# Side-chain swaps at a nanobody interface with riboflavin kinase/FMN adenylyltransferase

Target sequence: MVEILGSVTGAVVHGDGRGKDLGFPTANIGFDGSAPIPADGVYAGHVRILALAGPDDRREFPEPLPALVSVGSNVTFDGTHRTVEAYLLDFDQDLYGCVAEVTVELFLRGQVKFASVAELIEQMRRDEDRGREFFASRR

Starting nanobody sequence: QVQLQESGGGLVQPGGSLRLSCAASGFVSSIKVMRWYRQAPGEEREFVAFIITSNGNTNYADSVKGRFTISRDNGKNTLYLQMNSLKPEDTAVYFCVAFRGNKPGSWGQGTQVTVSS

The target comes from the bifunctional riboflavin kinase/FMN adenylyltransferase of Amycolatopsis. Its site combines strand residues, including Thr9, Ala11, Ile49, Leu50, Ala51 and Val99, with loops at Phe31–Asp32 and Leu52–Glu63. The starting nanobody meets this surface with its three complementarity-determining regions (CDRs) and part of its framework.

Numbering runs sequentially along each chain and follows no antibody scheme. Target residues are identified as such, and all others belong to the binder. Each variant is built on the running best and compared with it. The structures, and every verdict on whether a swap helps, harms or maintains binding, come from computation rather than experiment.

## CDR1, CDR2 and CDR3 along the target strands

Arg35Leu/Phe50Tyr/Ile52Leu produces a large predicted loss. In the starting design, Arg35 hydrogen-bonds to the backbone of target Leu52, Ala53 and Gly97, while Phe50 and Ile52 together cover target Thr9, Ala11 and Val99. The variant cannot be placed reliably on the target. A leucine side chain cannot replace the arginine's hydrogen bonds, although any of the swaps could contribute.

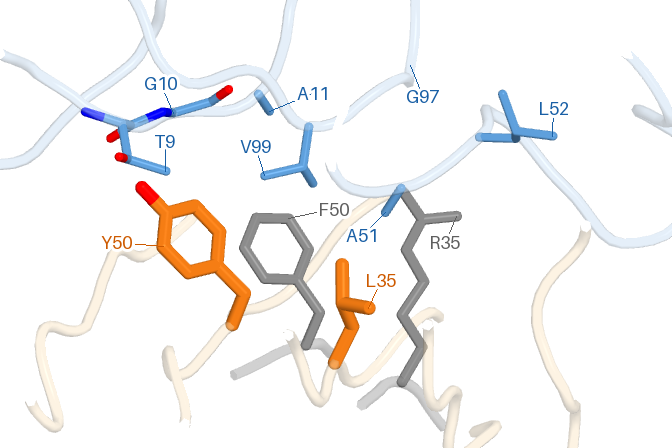
Arg35Leu and Phe50Tyr are shown near target Ala11, Leu52, Gly97 and Val99, with old side chains in gray, new ones in orange and target residues in blue. In every panel, a dashed line is a polar contact in that particular model; the text goes by what most predictions agree on, which may be fewer bonds.

With Val33Gln, predicted affinity falls sharply. Val33 in CDR1 rests against target Leu50, Ala51 and Val99, and no dependable binding mode emerges once it is replaced. This nonpolar patch probably suits a compact hydrocarbon better than a longer side chain whose amide needs hydrogen-bond partners.

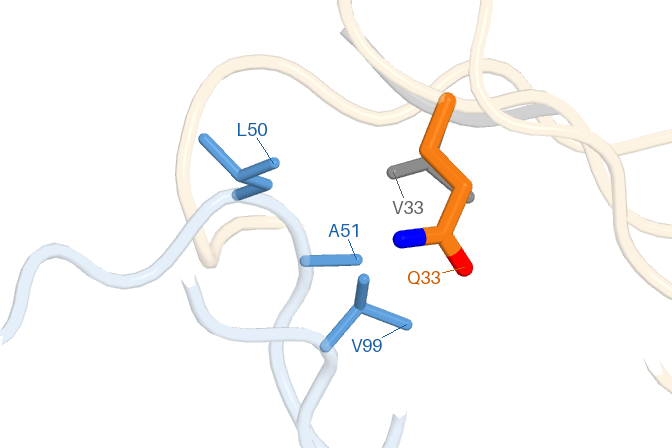
Val33Gln is overlaid on the earlier design's pose beside target Leu50, Ala51 and Val99.

Gly101Phe, in CDR3, makes the modelled interface deteriorate. The glycine's main-chain hydrogen bond with target Leu50 gives way to phenylalanine contacts with target Arg48 and Pro62. Asn102 also shifts its packing from target Phe61 and Glu63 to Pro62, and Pro104 leaves target Arg58. The ring seems to find its place at the expense of the surrounding loop.

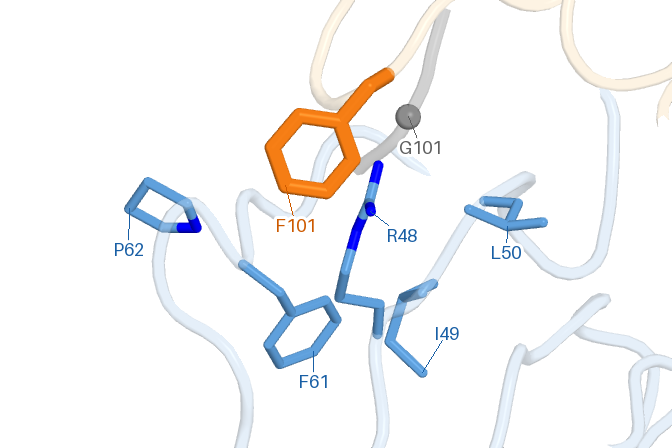
Gly101Phe appears with target Arg48, Leu50, Phe61 and Pro62.

Ile52Lys/Asn102Lys/Lys103Phe brings a steep fall in predicted affinity. Before the swaps, Asn102 lies against target Ile49, Phe61 and Glu63 and hydrogen-bonds to the Phe61 backbone, while Lys103 only grazes target Leu52. The new arrangement is too uncertain to interpret. A charge at position 52, next to target Val99, is a plausible liability, but its effect cannot be separated from the CDR3 changes.

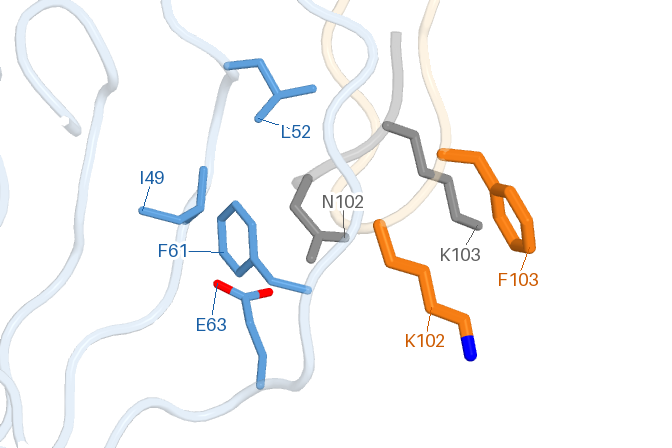
Asn102Lys and Lys103Phe are superimposed on the earlier pose near target Ile49, Leu52, Phe61 and Glu63.

## Around the target's Leu52–Glu63 loop

Arg35Lys leaves predicted affinity essentially unchanged. Lysine keeps the hydrogen bond to the backbone of target Leu52 but gives up those to target Ala53 and Gly97. A long, positively charged donor may therefore be sufficient here without arginine's full network. The starting design remains the running best.

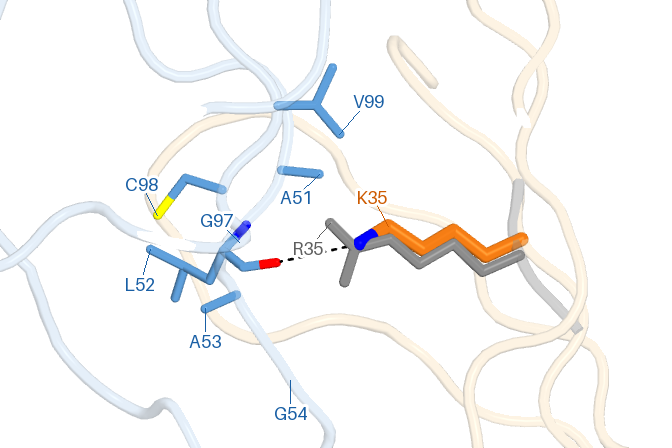
Arg35Lys is drawn with target Leu52, Ala53, Gly97 and their neighbours.

Phe99Tyr/Pro104Arg gives a predicted gain and becomes the running best. Tyr99 retains the contact with target Ala51. Arg104 lies against target Arg58 as proline does, but adds a hydrogen bond to that residue's backbone and a salt bridge with target Glu60. Lys103 also settles against target Ile49 and Ala51.

These additions may outweigh the close approach of like charges, between Arg104 and target Arg58 and between Glu44 and target Asp56. CDR1 cedes some contacts as well: Lys32 with target Leu50, Val33 with target Ala51, and Arg35 with target Ala53. Neither swap is tested alone, and both are carried forward.

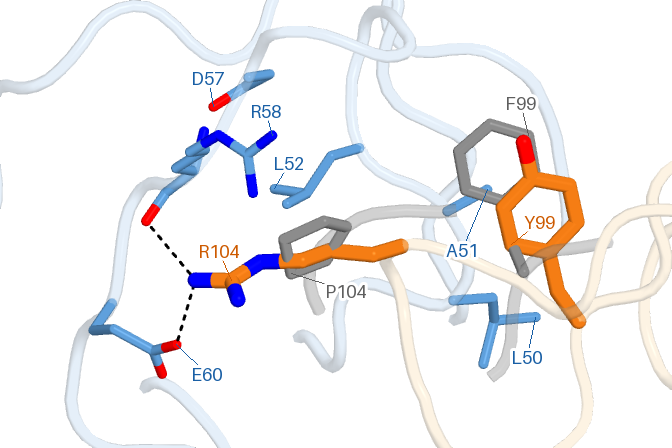
Pro104Arg and Phe99Tyr are shown beside target Ala51, Arg58 and Glu60.

## CDR2 and CDR3 across the site

The modelled interface deteriorates with Phe50Val/Asn55His/Tyr99Asn. Valine scarcely reaches target Ala11 and Val99, which the phenyl ring covers. His55 remains marginal at target Thr9, and Asn99 still meets target Ala51. Elsewhere, Ile52 loses target Val99, Tyr37 trades its contact with target Pro55 for a hydrogen bond to the target Ala53 backbone, and Asn57 engages target Thr9 and Phe31. With changes this widespread, the loss cannot be assigned to one swap.

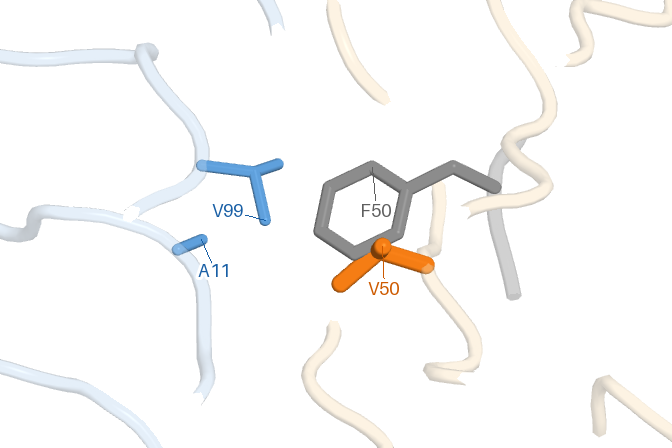
Phe50Val is pictured with target Ala11 and Val99.

Asn55Gln/Tyr99His/Lys103Leu incurs a heavy predicted loss. In the running best, Lys103 contacts target Ile49, Ala51, Leu52 and Phe61, shares a main-chain hydrogen bond with target Leu52, and forms a salt bridge with target Glu63. Leucine cannot supply that charge pairing, and histidine offers target Ala51 a smaller, more polar ring. Either could matter, but the variant yields no trustworthy complex in which to check.

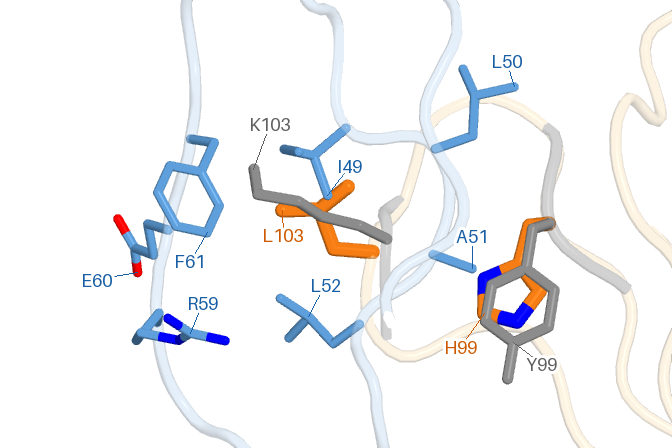
Lys103Leu and Tyr99His appear among target Ile49, Ala51, Leu52 and Phe61.

For Ser54Phe/Tyr99Phe/Arg104Met, predicted affinity falls far below that of the running best. Phe54 reaches target Thr9 and Leu50, where serine has no lasting contact, and Phe99 stays on target Ala51. Met104 still touches target Arg58 but lacks the backbone hydrogen bond and the salt bridge to target Glu60, while Lys103 withdraws from target Ile49 and Ala51. The added nonpolar contact apparently fails to offset the CDR3 losses, and the bulk at position 54 may carry its own cost.

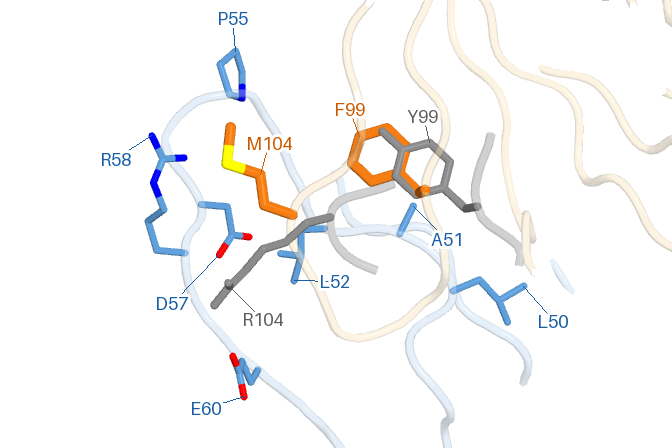
Arg104Met and Tyr99Phe are displayed with target Ala51, Arg58 and Glu60.

Arg35Ala/Asn55Ser/Lys103Arg causes the modelled interface to deteriorate severely, leaving the binder's position unresolved. Alanine cannot reproduce the hydrogen bonds from Arg35 to target Leu52 and Gly97. That is the most evident chemical cost, since Asn55 is peripheral and position 103 keeps its charge, although the larger Arg103 could also fit poorly.

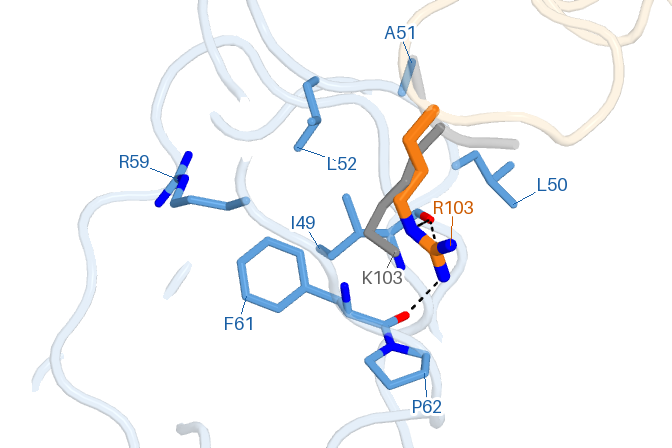
Lys103Arg is shown near target Ile49, Ala51, Leu52 and Phe61.

## CDR2 and the surface around target Thr9 and Val99

Ile52Met on its own gives a large predicted loss. Isoleucine sits against target Thr9 and Val99, whereas the methionine variant has no well-defined placement. Both residues are hydrophobic and similar in volume, so the result suggests that this spot depends on isoleucine's branched, less flexible shape.

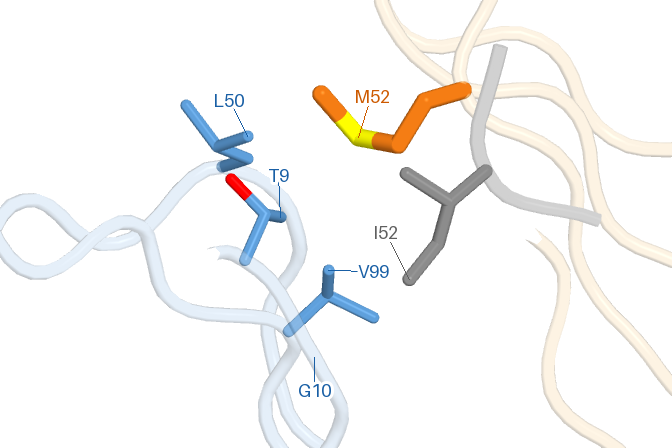
Ile52Met is drawn beside target Thr9, Gly10, Leu50 and Val99.

With Arg35Gln/Ile52Tyr/Arg104Gln, predicted affinity drops steeply. The swaps remove the charged donor facing target Leu52 and Gly97, put a large ring where isoleucine meets target Thr9 and Val99, and neutralize the partner of target Glu60. Each is a possible cause, and the modelled complex is too unreliable to distinguish among them.

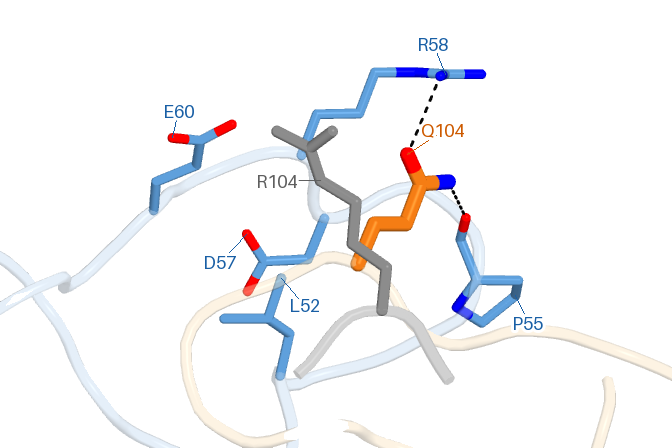
Arg104Gln appears next to target Asp57, Arg58 and Glu60.

Asn57Asp/Tyr99Asn leads to a major predicted loss. Asn57 lies against target Asp32, so an aspartate would bring two negative charges together, and Asn99 removes the aromatic ring over target Ala51. Repulsion and reduced packing are both reasonable explanations, but no clear binding geometry is obtained to support either.

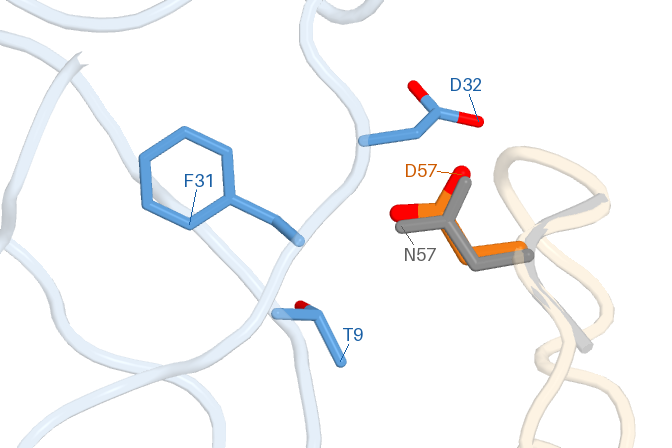
Asn57Asp is pictured with target Thr9, Phe31 and Asp32.

Phe50Gln raises predicted affinity and is carried forward in the running best. Glutamine only brushes target Ala11 and Val99, against which phenylalanine fits closely, so local contacts do not explain the gain. Farther away, Lys32 regains target Leu50, Val33 regains target Ala51, and Gly101 forms its main-chain hydrogen bond with target Leu50. Lys103 gives up its contacts with target Ile49 and Ala51 and its bond to target Leu52. Replacing the ring may let the nanobody seat itself differently along the strands.

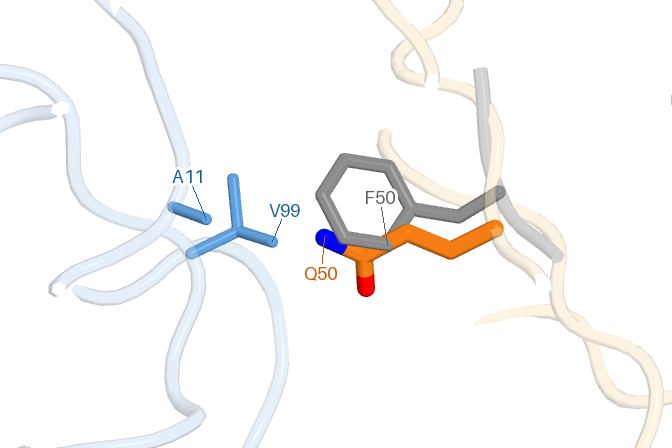
Phe50Gln is shown facing target Ala11 and Val99.

## The flanks at target Asp32 and Phe61

Thr53Ile/Asn57Gln/Asn102Ser improves the modelled interface, and all three swaps enter the running best. Where Asn57 now makes only glancing contact, the longer Gln57 hydrogen-bonds to the backbone of target Thr9 and Asp32 and lies against target Phe31 and Asp32. Ser102 keeps the main-chain bond with target Ile49 and touches target Ile49 and Phe61, but lacks asparagine's contact with target Glu63 and its hydrogen bond to target Phe61. Position 53 has no persistent target contact before or after. The reach of Gln57 is an attractive explanation, though no variant isolates it.

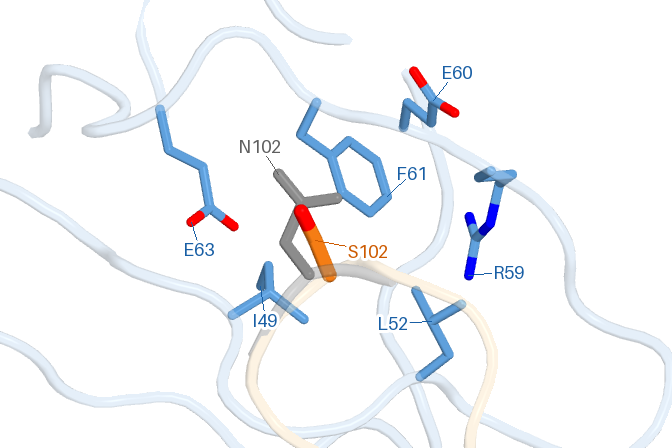
Asn102Ser is displayed among target Ile49, Phe61 and Glu63.

After Ser102Phe, predicted affinity holds about level, and the running best keeps serine. Phenylalanine preserves the main-chain hydrogen bond with target Ile49, adds one with target Phe61, and rests on target Phe61 and Pro62. Lys103 also meets target Glu60. The extra contacts bring no evident benefit, which suggests that the backbone pairing matters more here than side-chain size.

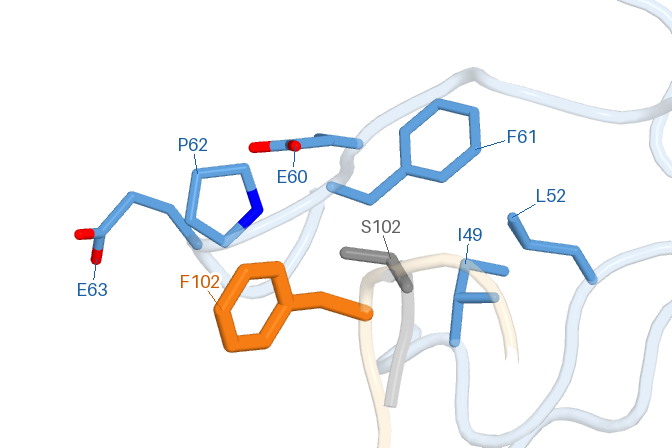
Ser102Phe is drawn with target Ile49, Glu60, Phe61 and Pro62.

## The strand surface at target Ala11, Ala51 and Val99

Gln50Trp/Ser54Thr/Tyr99His results in a pronounced predicted loss. Tryptophan restores close contact with target Ala11 and Val99, Thr54 loses serine's faint touch on target Thr9, and His99 remains against target Ala51. Meanwhile, Arg45 loses a salt bridge with target Asp56, Ile52 leaves target Gly10, and Gln57 no longer bonds to the backbone of target Asp32. The bulky indole may displace the binder, although the other swaps could share responsibility.

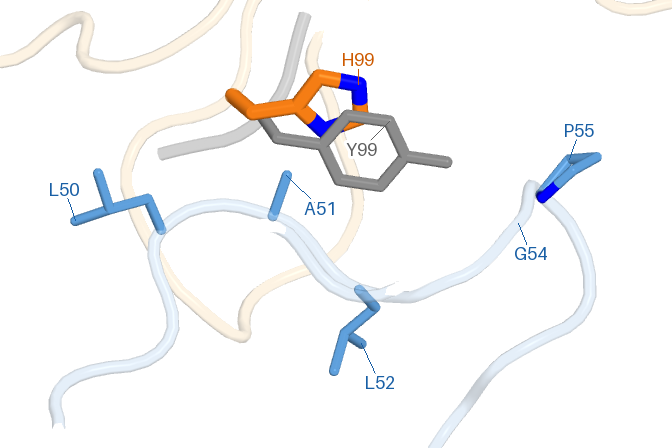
Tyr99His appears beside target Leu50, Ala51 and Leu52.

With Lys32Leu/Arg35Val/Ile52Tyr, the modelled interface deteriorates greatly. The swaps alter the residue lying on target Leu50, remove the donor to target Leu52 and Gly97, and replace the isoleucine fitted against target Thr9, Gly10 and Val99. No credible placement remains. The result agrees with the earlier losses involving positions 35 and 52, but says little about Lys32 itself.

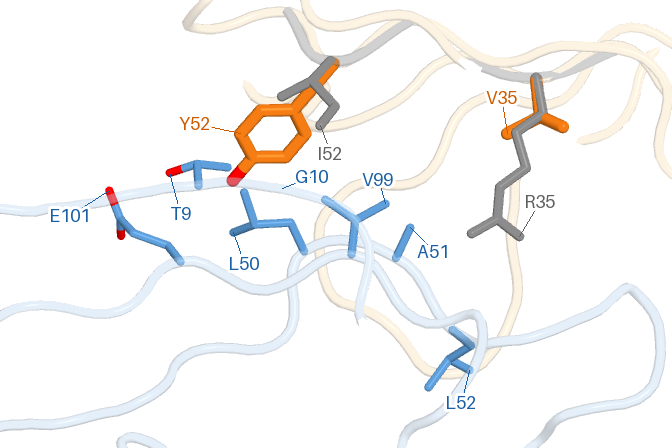
Ile52Tyr and Arg35Val are laid over the earlier pose near target Thr9, Gly10, Leu52 and Val99.

## The interface as a whole

The best design overall is Phe50Gln/Thr53Ile/Asn57Gln/Phe99Tyr/Asn102Ser/Pro104Arg. It shows a large predicted gain over the starting nanobody, and its interface is modelled with confidence.

Final nanobody sequence: QVQLQESGGGLVQPGGSLRLSCAASGFVSSIKVMRWYRQAPGEEREFVAQIIISNGQTNYADSVKGRFTISRDNGKNTLYLQMNSLKPEDTAVYFCVAYRGSKRGSWGQGTQVTVSS

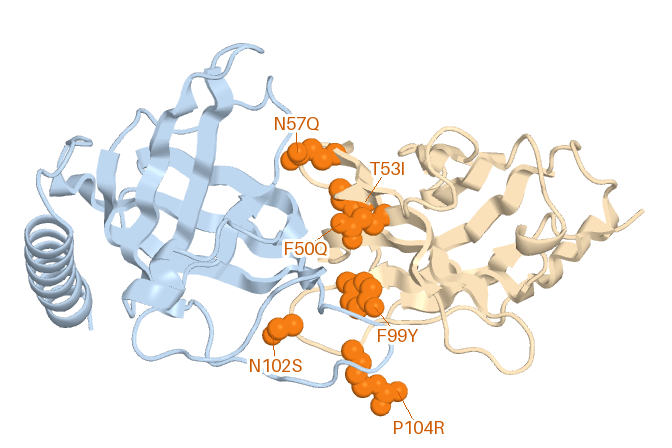
The final complex is shown with the target in pale blue, the binder in pale orange and side chains that differ from the start as orange spheres.

The predictions favor compact, branched hydrophobic residues over the target strands, with Val33 against target Leu50, Ala51 and Val99, and Ile52 against target Thr9, Gly10 and Val99. They also favor hydrogen bonds to the target backbone. Arginine or lysine at position 35 reaches target Leu52, Gly101 and the more tolerant position 102 pair with target Leu50 and Ile49, and Gln57 bonds to target Thr9 and Asp32.

Around this core, Tyr99 covers target Ala51, framework residues Tyr37, Arg45 and Trp107 meet target Pro55, and Arg45 pairs with target Asp56. Arg104 lies along target Arg58, although its salt bridge to target Glu60 does not persist in the final model. The support for Gln57, Tyr99 and Arg104 comes only from combined swaps.

The clearest changes to avoid are glutamine at position 33, methionine at 52 and phenylalanine at 101. Combined variants also argue, less directly, against other replacements of Ile52, uncharged residues at 35, aspartate at 57, and histidine or asparagine at 99. At position 50, the predictions prefer a lightly engaged glutamine to a closely packed phenylalanine, so added local contact is best judged by what it does to the rest of the interface.